# Tuning a minibinder against a bacterial molybdenum cofactor carrier

Target, the molybdenum cofactor carrier: MIEILISGGQAGADRAALDVAIRHGFPHWGWCPAGRKAEDGPIGGQYHLTETPSAKYFQRTEWNVRDADGTVVFTFGDRATGGSLRTIAFARKHGKPCLHISREHCYQPALDLQQFVELHNIKRLNVAGSRESKNPGIHLWVMGVIEDAFFWSENHPYTLGGPGEG

Starting binder, 84 residues: NENLNDVEFEKAAEYKSKKNEILVLVLKDGYASLHVNDEEYAVKITDESIKVDGKIYKSIEDAAKEYGDGVEIALKMAEAMIAQ

This is the structural model for those sequences.
Amino acid sequence: MIEILISGGQAGADRAALDVAIRHGFPHWGWCPAGRKAEDGPIGGQYHLTETPSAKYFQRTEWNVRDADGTVVFTFGDRATGGSLRTIAFARKHGKPCLHISREHCYQPALDLQQFVELHNIKRLNVAGSRESKNPGIHLWVMGVIEDAFFWSENHPYTLGGPGEG
Amino acid sequence: NENLNDVEFEKAAEYKSKKNEILVLVLKDGYASLHVNDEEYAVKITDESIKVDGKIYKSIEDAAKEYGDGVEIALKMAEAMIAQ
């Protein structure tokens, strides 16, 4: 199963993965641009990221793909565009498994993500996708998908009438 | 949901210099996605015109007047790749 969540720290899909990891005390890491650049300002120190030599997003995007076992790309629309398309191109370049999950077309995103990780024996999972500015609400959606895929039991505490009602 | 082999781009090429970091992805039917220094441009190239982000130009040189040298390089790359 996954052992670490990796991302570039950008607002949106990237940040969601790191926020879930922190919430659950789960290992996280990733390459970020020199200067810890993101669209909402410098990435906060709570995110355990290493700066690439370049301040451009290109290098950290490729290195996160290269240094993971597989990559999941989250978008709202059915086509990957912009940085998400770049991520997929780098996955192809480096011969790494890549799964694209579109909210508009994916019925069970958490299940698809679980199956992807299992199929490819992914331990280091790179999470990429749309920026929050491009797809408002994607941060919250991606957090939910990752929670359900890997942290479901931690989100569903004991309720009245459940197992061990005593 | 889509794995890597469901992505519609057919060709990819990179160009890196001190000034420019470029990735060109050729899609179907003369469409391309140009990635120039972290900026992205949706283009369509035909024998008669070049469309960049919805605007139509008669030549790469005309588009370059508006978008600059990095996009000019990317457009020339895309044109050559589409012609292959």

The binder's sheet and loops lie against a target helix bearing L85, R86, A89 and K93, a neighbouring patch at K56–F58, and the R79–G82 loop. All structures, and all verdicts on whether binding rises, falls or holds, are computed rather than measured.

Each variant makes swaps in the baseline, the best binder so far.

## The target helix and the R79–G82 loop

Q: Binder F9 rests on target L85, A89 and R92, and binder E40 hydrogen-bonds to the target's G83 backbone. Are F9→L and E40→R expected to increase affinity?

A: No; a large decrease is expected, with no reliable docking. A smaller hydrophobic group or a positive charge near target R86 could be responsible.

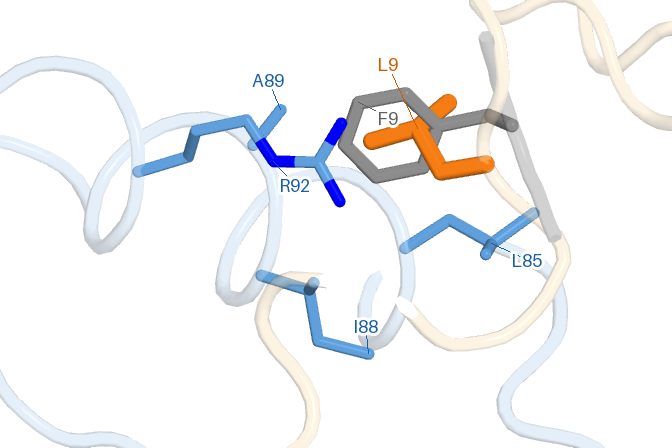
F9→L beside target L85, I88, A89 and R92, with the old side chain gray, the new one orange and target residues blue. Throughout, dashed lines are the polar contacts of just the one model drawn; the discussion ignores those that don't recur across predictions.

Q: Binder N3 grazes target L99, while binder E14 forms a salt bridge with target K93 near like-charged E62. Do N3→H and E14→A impair predicted binding?

A: Yes, severely. The model cannot place the binder confidently. Alanine cannot pair with target K93, a plausible cause, though the swaps are not separated.

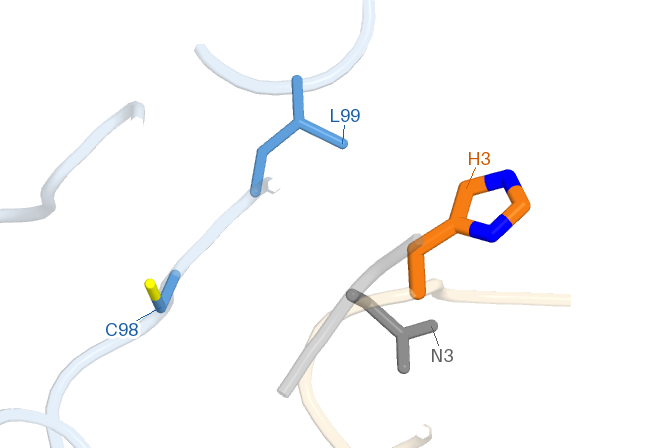
N3→H beside target C98 and L99.

Q: Binder S33 only brushes target L85. Is S33→E a predicted upgrade?

A: Yes, a large one, and it joins the baseline. Glutamate forms a salt bridge with target R79, lies against T81 and L85, and hydrogen-bonds to the G82 backbone. Its reach and charge probably suit this loop. Binder D38 also gains a salt bridge with target K37.

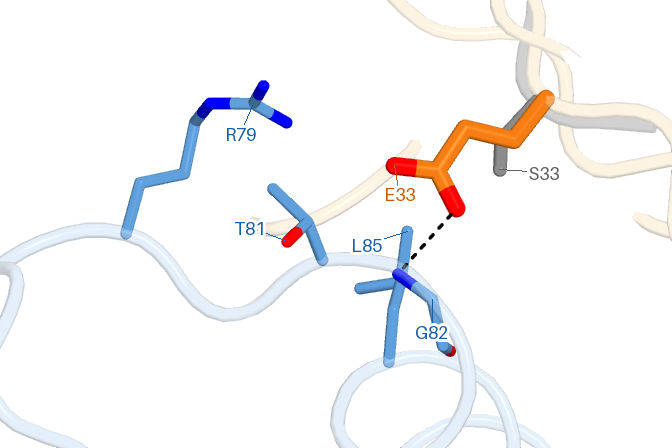
S33→E beside target R79, T81, G82 and L85.

## The K56–F58 patch and the surrounding sheet

Q: Binder K16 has no lasting target contact. Is K16→Y expected to increase affinity?

A: No; a decrease is expected. Tyrosine merely skims target F58, E62 and F90, perhaps too loosely to make up for removing a positive charge near E62.

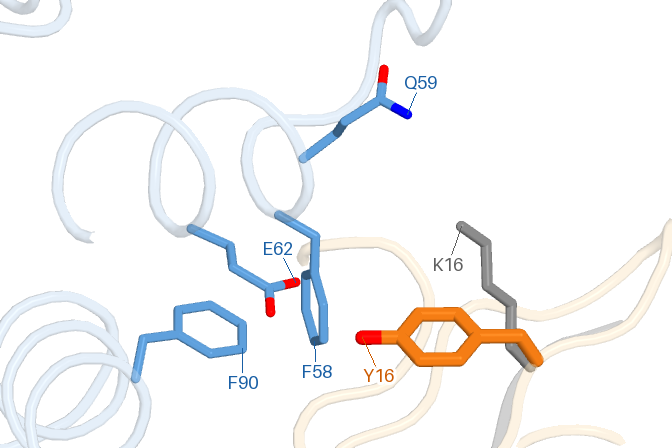
K16→Y beside target F58, Q59, E62 and F90.

Q: Binder L4 touches target L99, E33 grips the target's R79–G82 loop, and D38 bonds to target K37 and the Y57–F58 backbone. Do L4→I, E33→A and D38→L impair predicted binding?

A: Yes, greatly, and no convincing complex forms. Removing both carboxylates probably costs their salt bridges and hydrogen bonds.

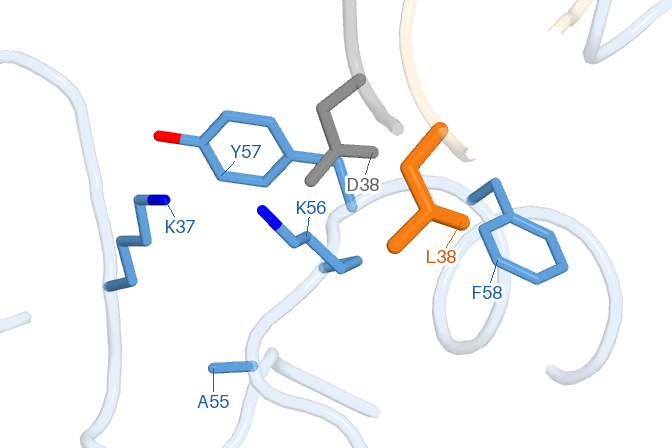
D38→L beside target K37, A55, K56, Y57 and F58.

Q: Binder F9 sits on the target helix, K19 has no stable contact, and E21 leans on target K56 and F58. Are F9→W, K19→G and E21→M a predicted upgrade?

A: No, a steep downgrade. W9 adds target I88, G19 makes a backbone hydrogen bond to target K56, and M21 reaches target Q59, but the binder's D38 loses its salt bridge. Extra contacts may not offset losing an acid beside target K56.

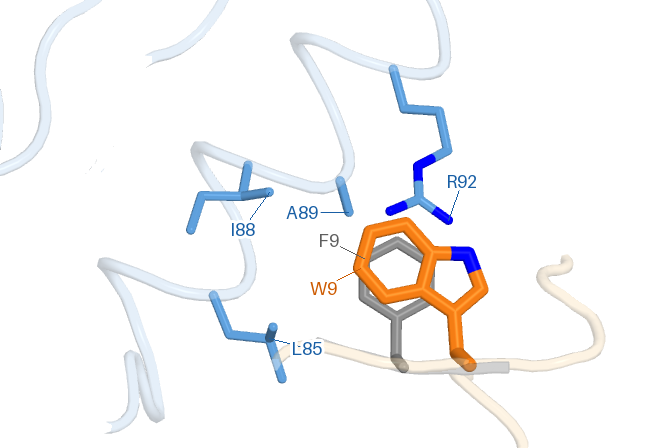
F9→W beside target L85, I88, A89 and R92.

Q: Binder N3 now grazes target H105, and binder E33 pairs with target R79. Are N3→D and E33→Q expected to increase affinity?

A: No; a large decrease is expected. D3 skims target C98 and L99, Q33 keeps only target L85, and the D38 salt bridge disappears. Glutamine is glutamate's size, so the missing charge is a likely cause, though N3→D may contribute.

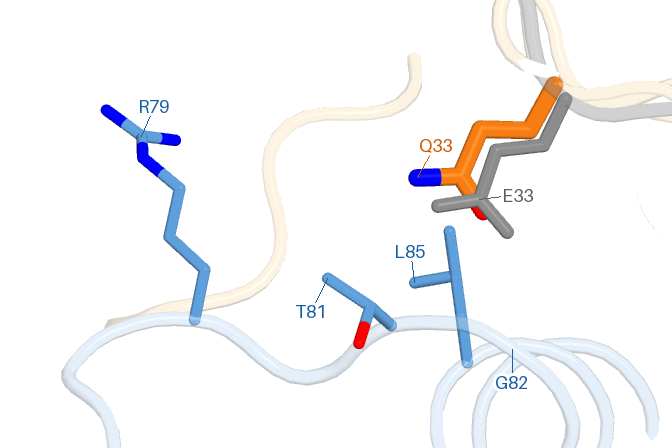
E33→Q beside target R79, T81, G82 and L85.

Q: Binder K16 is free of the target, E21 touches target K56 and F58, and E40 touches target G82 and pairs with R86. Do K16→Y, E21→D and E40→D impair predicted binding?

A: No, they improve it, and all three join the baseline. Y16 settles on target F58, D21 gains a salt bridge with target K56, and D40 keeps target G82 but loses R86. Binder K19 and N37 also hydrogen-bond to target K56. Since K16→Y alone was unfavorable, the shorter acids may drive the gain or help tyrosine fit.

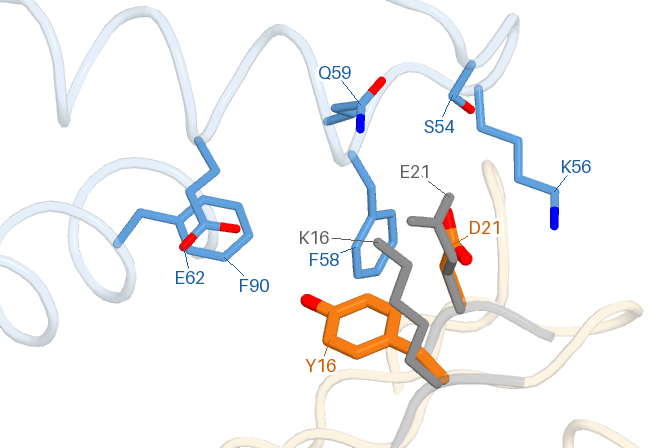
E21→D and K16→Y beside target S54, K56, F58, Q59, E62 and F90.

Q: Neither binder E39 nor S49 keeps contact with the target. Are E39→D and S49→G a predicted upgrade?

A: Yes, and both are carried forward. The new residues make no steady contact either, so the contacts do not explain the gain.

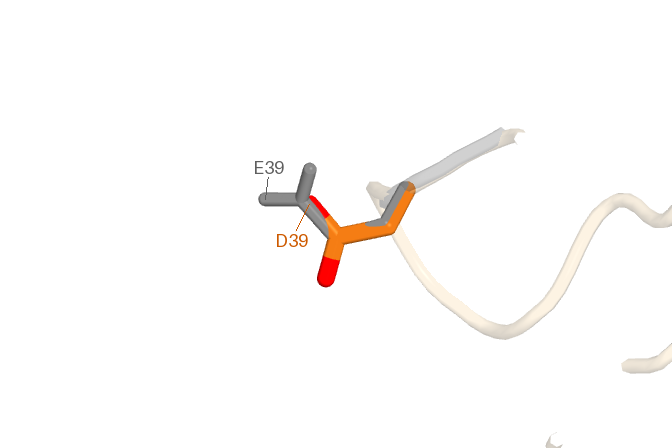
E39→D, with no target residue close enough to draw.

## The sheet face and its flanking loops

Q: Binder V7 makes no regular contact, and binder D40 rests on target G82. Are V7→K and D40→L expected to increase affinity?

A: No; a large decrease is expected. K7 brushes target R92, L40 stays on target G82, and binder K19 loses its hydrogen bond. Lysine near arginine, or leucine at a polar backbone site, may be unfavorable.

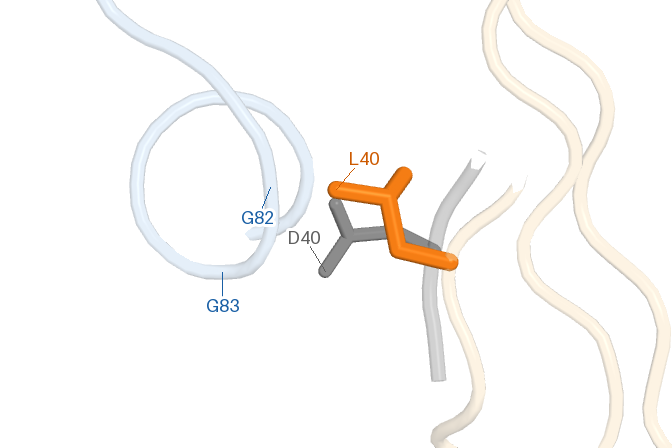
D40→L beside target G82 and G83.

Q: Binder L27 lightly touches target R79 and L85. Does L27→N impair predicted binding?

A: Yes, heavily, leaving no trustworthy binding position. So faint a contact hardly explains this; leucine may support the strand or shelter the nearby interface from water.

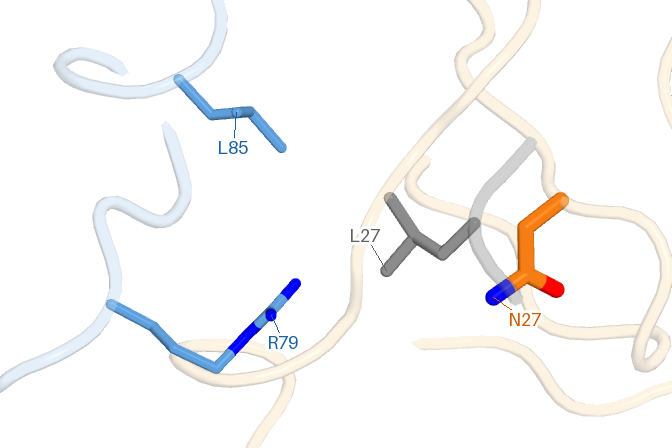
L27→N overlaid on the baseline pose, beside target R79 and L85.

Q: Binder E14 pairs with target K93. Binder E33 now holds target T81, L85 and the G82 backbone, without its R79 salt bridge. Are E14→D and E33→D a predicted upgrade?

A: No, a major downgrade, with uncertain docking. Both charges remain, suggesting that side-chain length matters at one or both positions.

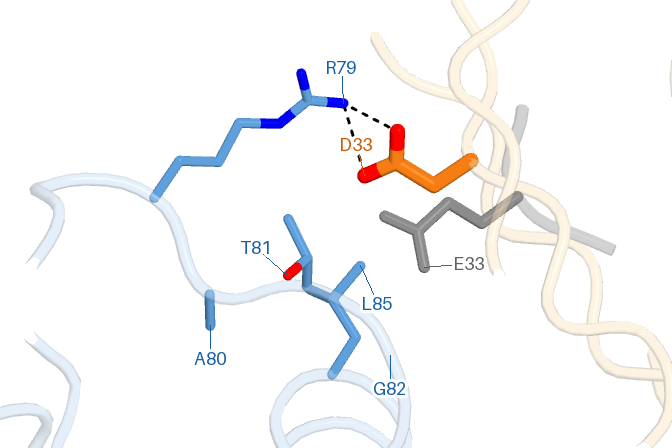
E33→D beside target R79, A80, T81, G82 and L85.

Q: Binder D38 pairs with target K37, lies against K56 and Y57, and hydrogen-bonds to the Y57 backbone. Is D38→W expected to increase affinity?

A: No; a large decrease is expected, and no dependable pose emerges. Tryptophan cannot replace the carboxylate's bonds and probably crowds the site.

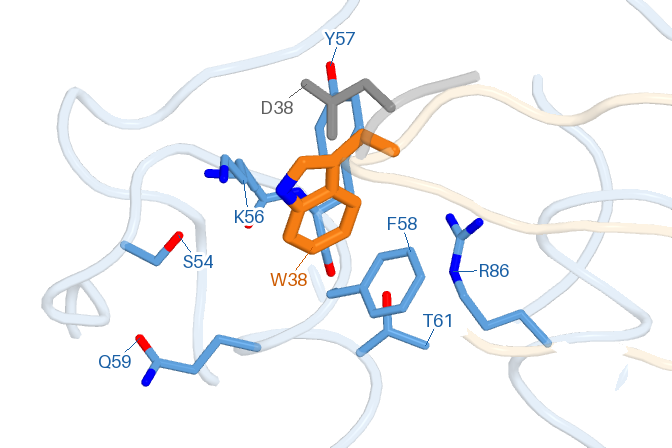
D38→W overlaid on the baseline pose, beside target S54, K56, Y57, F58, Q59, T61 and R86.

Q: Binder I22 has only glancing contact with target F58. Does I22→S impair predicted binding?

A: Yes, sharply, and the binder's placement becomes unclear. Lying between D21 and L23, which face the target, isoleucine probably points inward and supports the binder's fold.

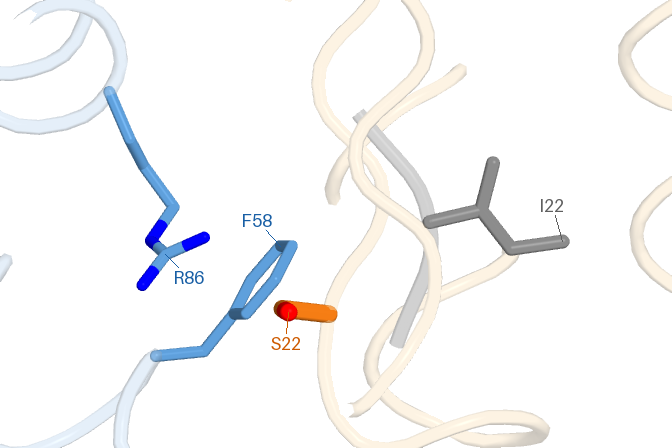
I22→S overlaid on the baseline pose, beside target F58 and R86.

## From the binder's first loop to its strands

Q: Binder L4 grazes target C98, F9 covers target L85, A89 and R92, and D21 pairs with target K56. Are L4→K, F9→N and D21→G a predicted upgrade?

A: No, a large downgrade, without a credible complex. Losing the aromatic ring, the salt bridge or both could account for it.

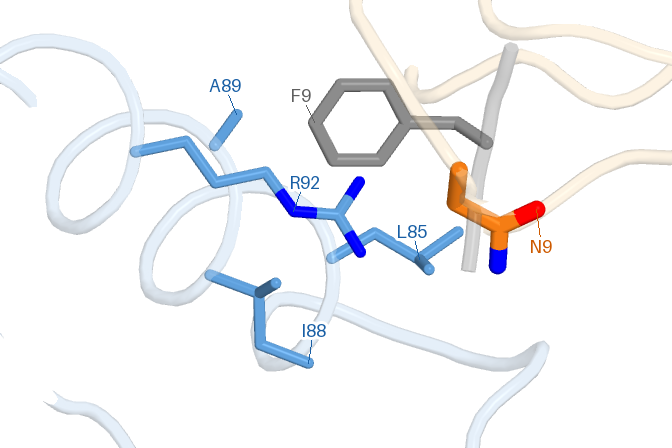
F9→N beside target L85, I88, A89 and R92.

Q: Binder E33 bonds to the target's G82 backbone, and binder D40 touches the same glycine. Are E33→S and D40→E, both returns to the starting residue, expected to increase affinity?

A: No; a large decrease is expected. E40 bonds to the target's G83 backbone, but S33 only skims target L85. The binder shifts, and its E8 leaves target L85 and I88. This fits the earlier evidence that E33 anchors the pose.

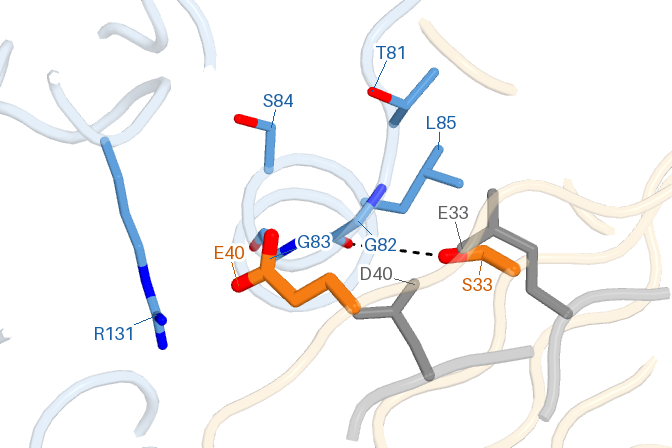
D40→E and E33→S beside target T81, G82, G83, S84, L85 and R131.

Q: Binder E14 both lies against target K93 and pairs with its charge. Does E14→D alone impair predicted binding?

A: Yes, greatly. D14 keeps the salt bridge and avoids target E62, but no longer packs against K93. Binder E8 leaves target I88, while binder L4 gains target C98–H100. Glutamate's extra length probably allows a better fit. This swap could by itself explain the earlier result with E33→D.

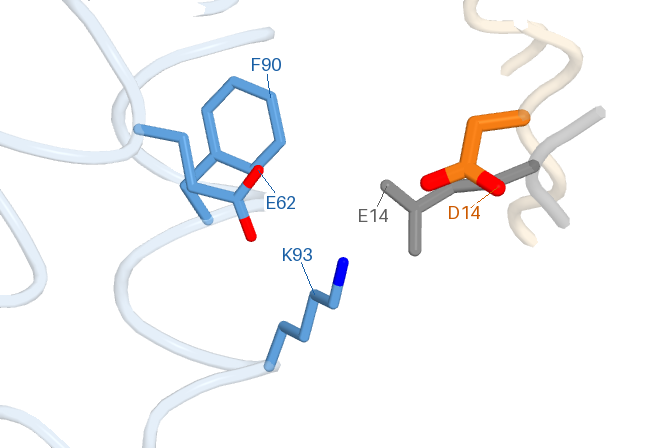
E14→D beside target E62, F90 and K93.

Q: Binder L4 skims target C98, D21 pairs with target K56, and H35 nestles against target F58, G82 and R86, hydrogen-bonding to the arginine. Are L4→F, D21→E and H35→D a predicted upgrade?

A: No, a deep downgrade, with no well-defined pose. Losing the histidine ring is a plausible cause, but no variant isolates it.

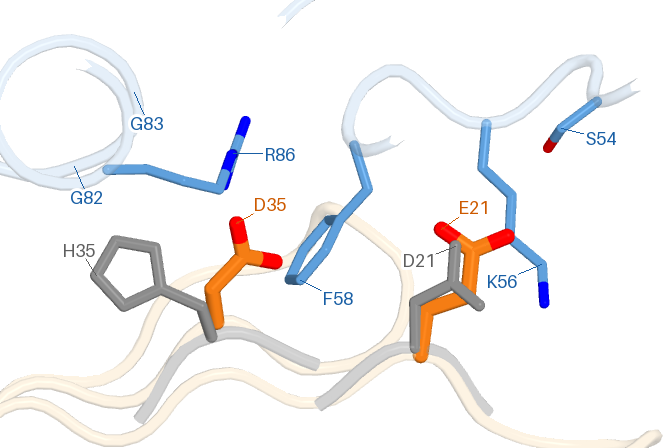
D21→E and H35→D overlaid on the baseline pose, beside target S54, K56, F58, G82, G83 and R86.

## The whole interface

The best design carries K16→Y, E21→D, S33→E, E39→D, E40→D and S49→G. It is predicted to bind far better than the start, with a confidently modelled interface.

Final binder: NENLNDVEFEKAAEYYSKKNDILVLVLKDGYAELHVNDDDYAVKITDEGIKVDGKIYKSIEDAAKEYGDGVEIALKMAEAMIAQ

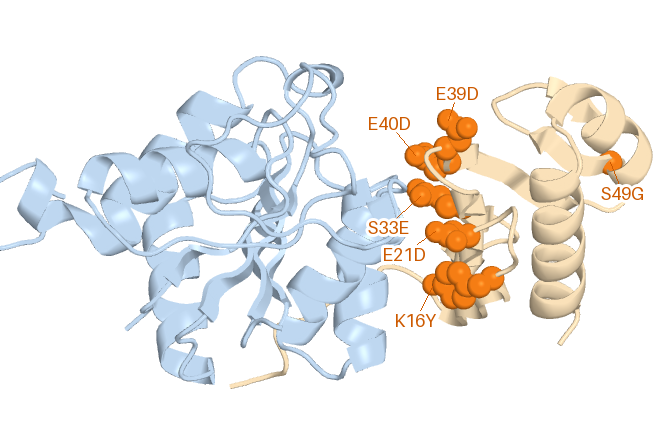
The final complex, with the target pale blue, the binder pale orange and side chains that differ from the start as orange spheres.

The predictions favor a hydrophobic centre ringed by well-placed acids. Binder F9 and L25 cover target L85 and A89, while binder Y16, L23 and H35 gather around target F58. Of these, L23 and L25 are never varied, and F9 and H35 change only alongside other swaps.

Single swaps support glutamate at binder 33 for the target's R79–G82 loop, glutamate at 14 for target K93, and aspartate at 38 for target K37 and the Y57 backbone. Aspartates at binder 21 and 40 and tyrosine at 16 are favored only as a group.

The predictions argue against removing these acids, shortening E14, putting a bulky residue at 38, or making I22 or L27 polar, even though those two hardly touch the target.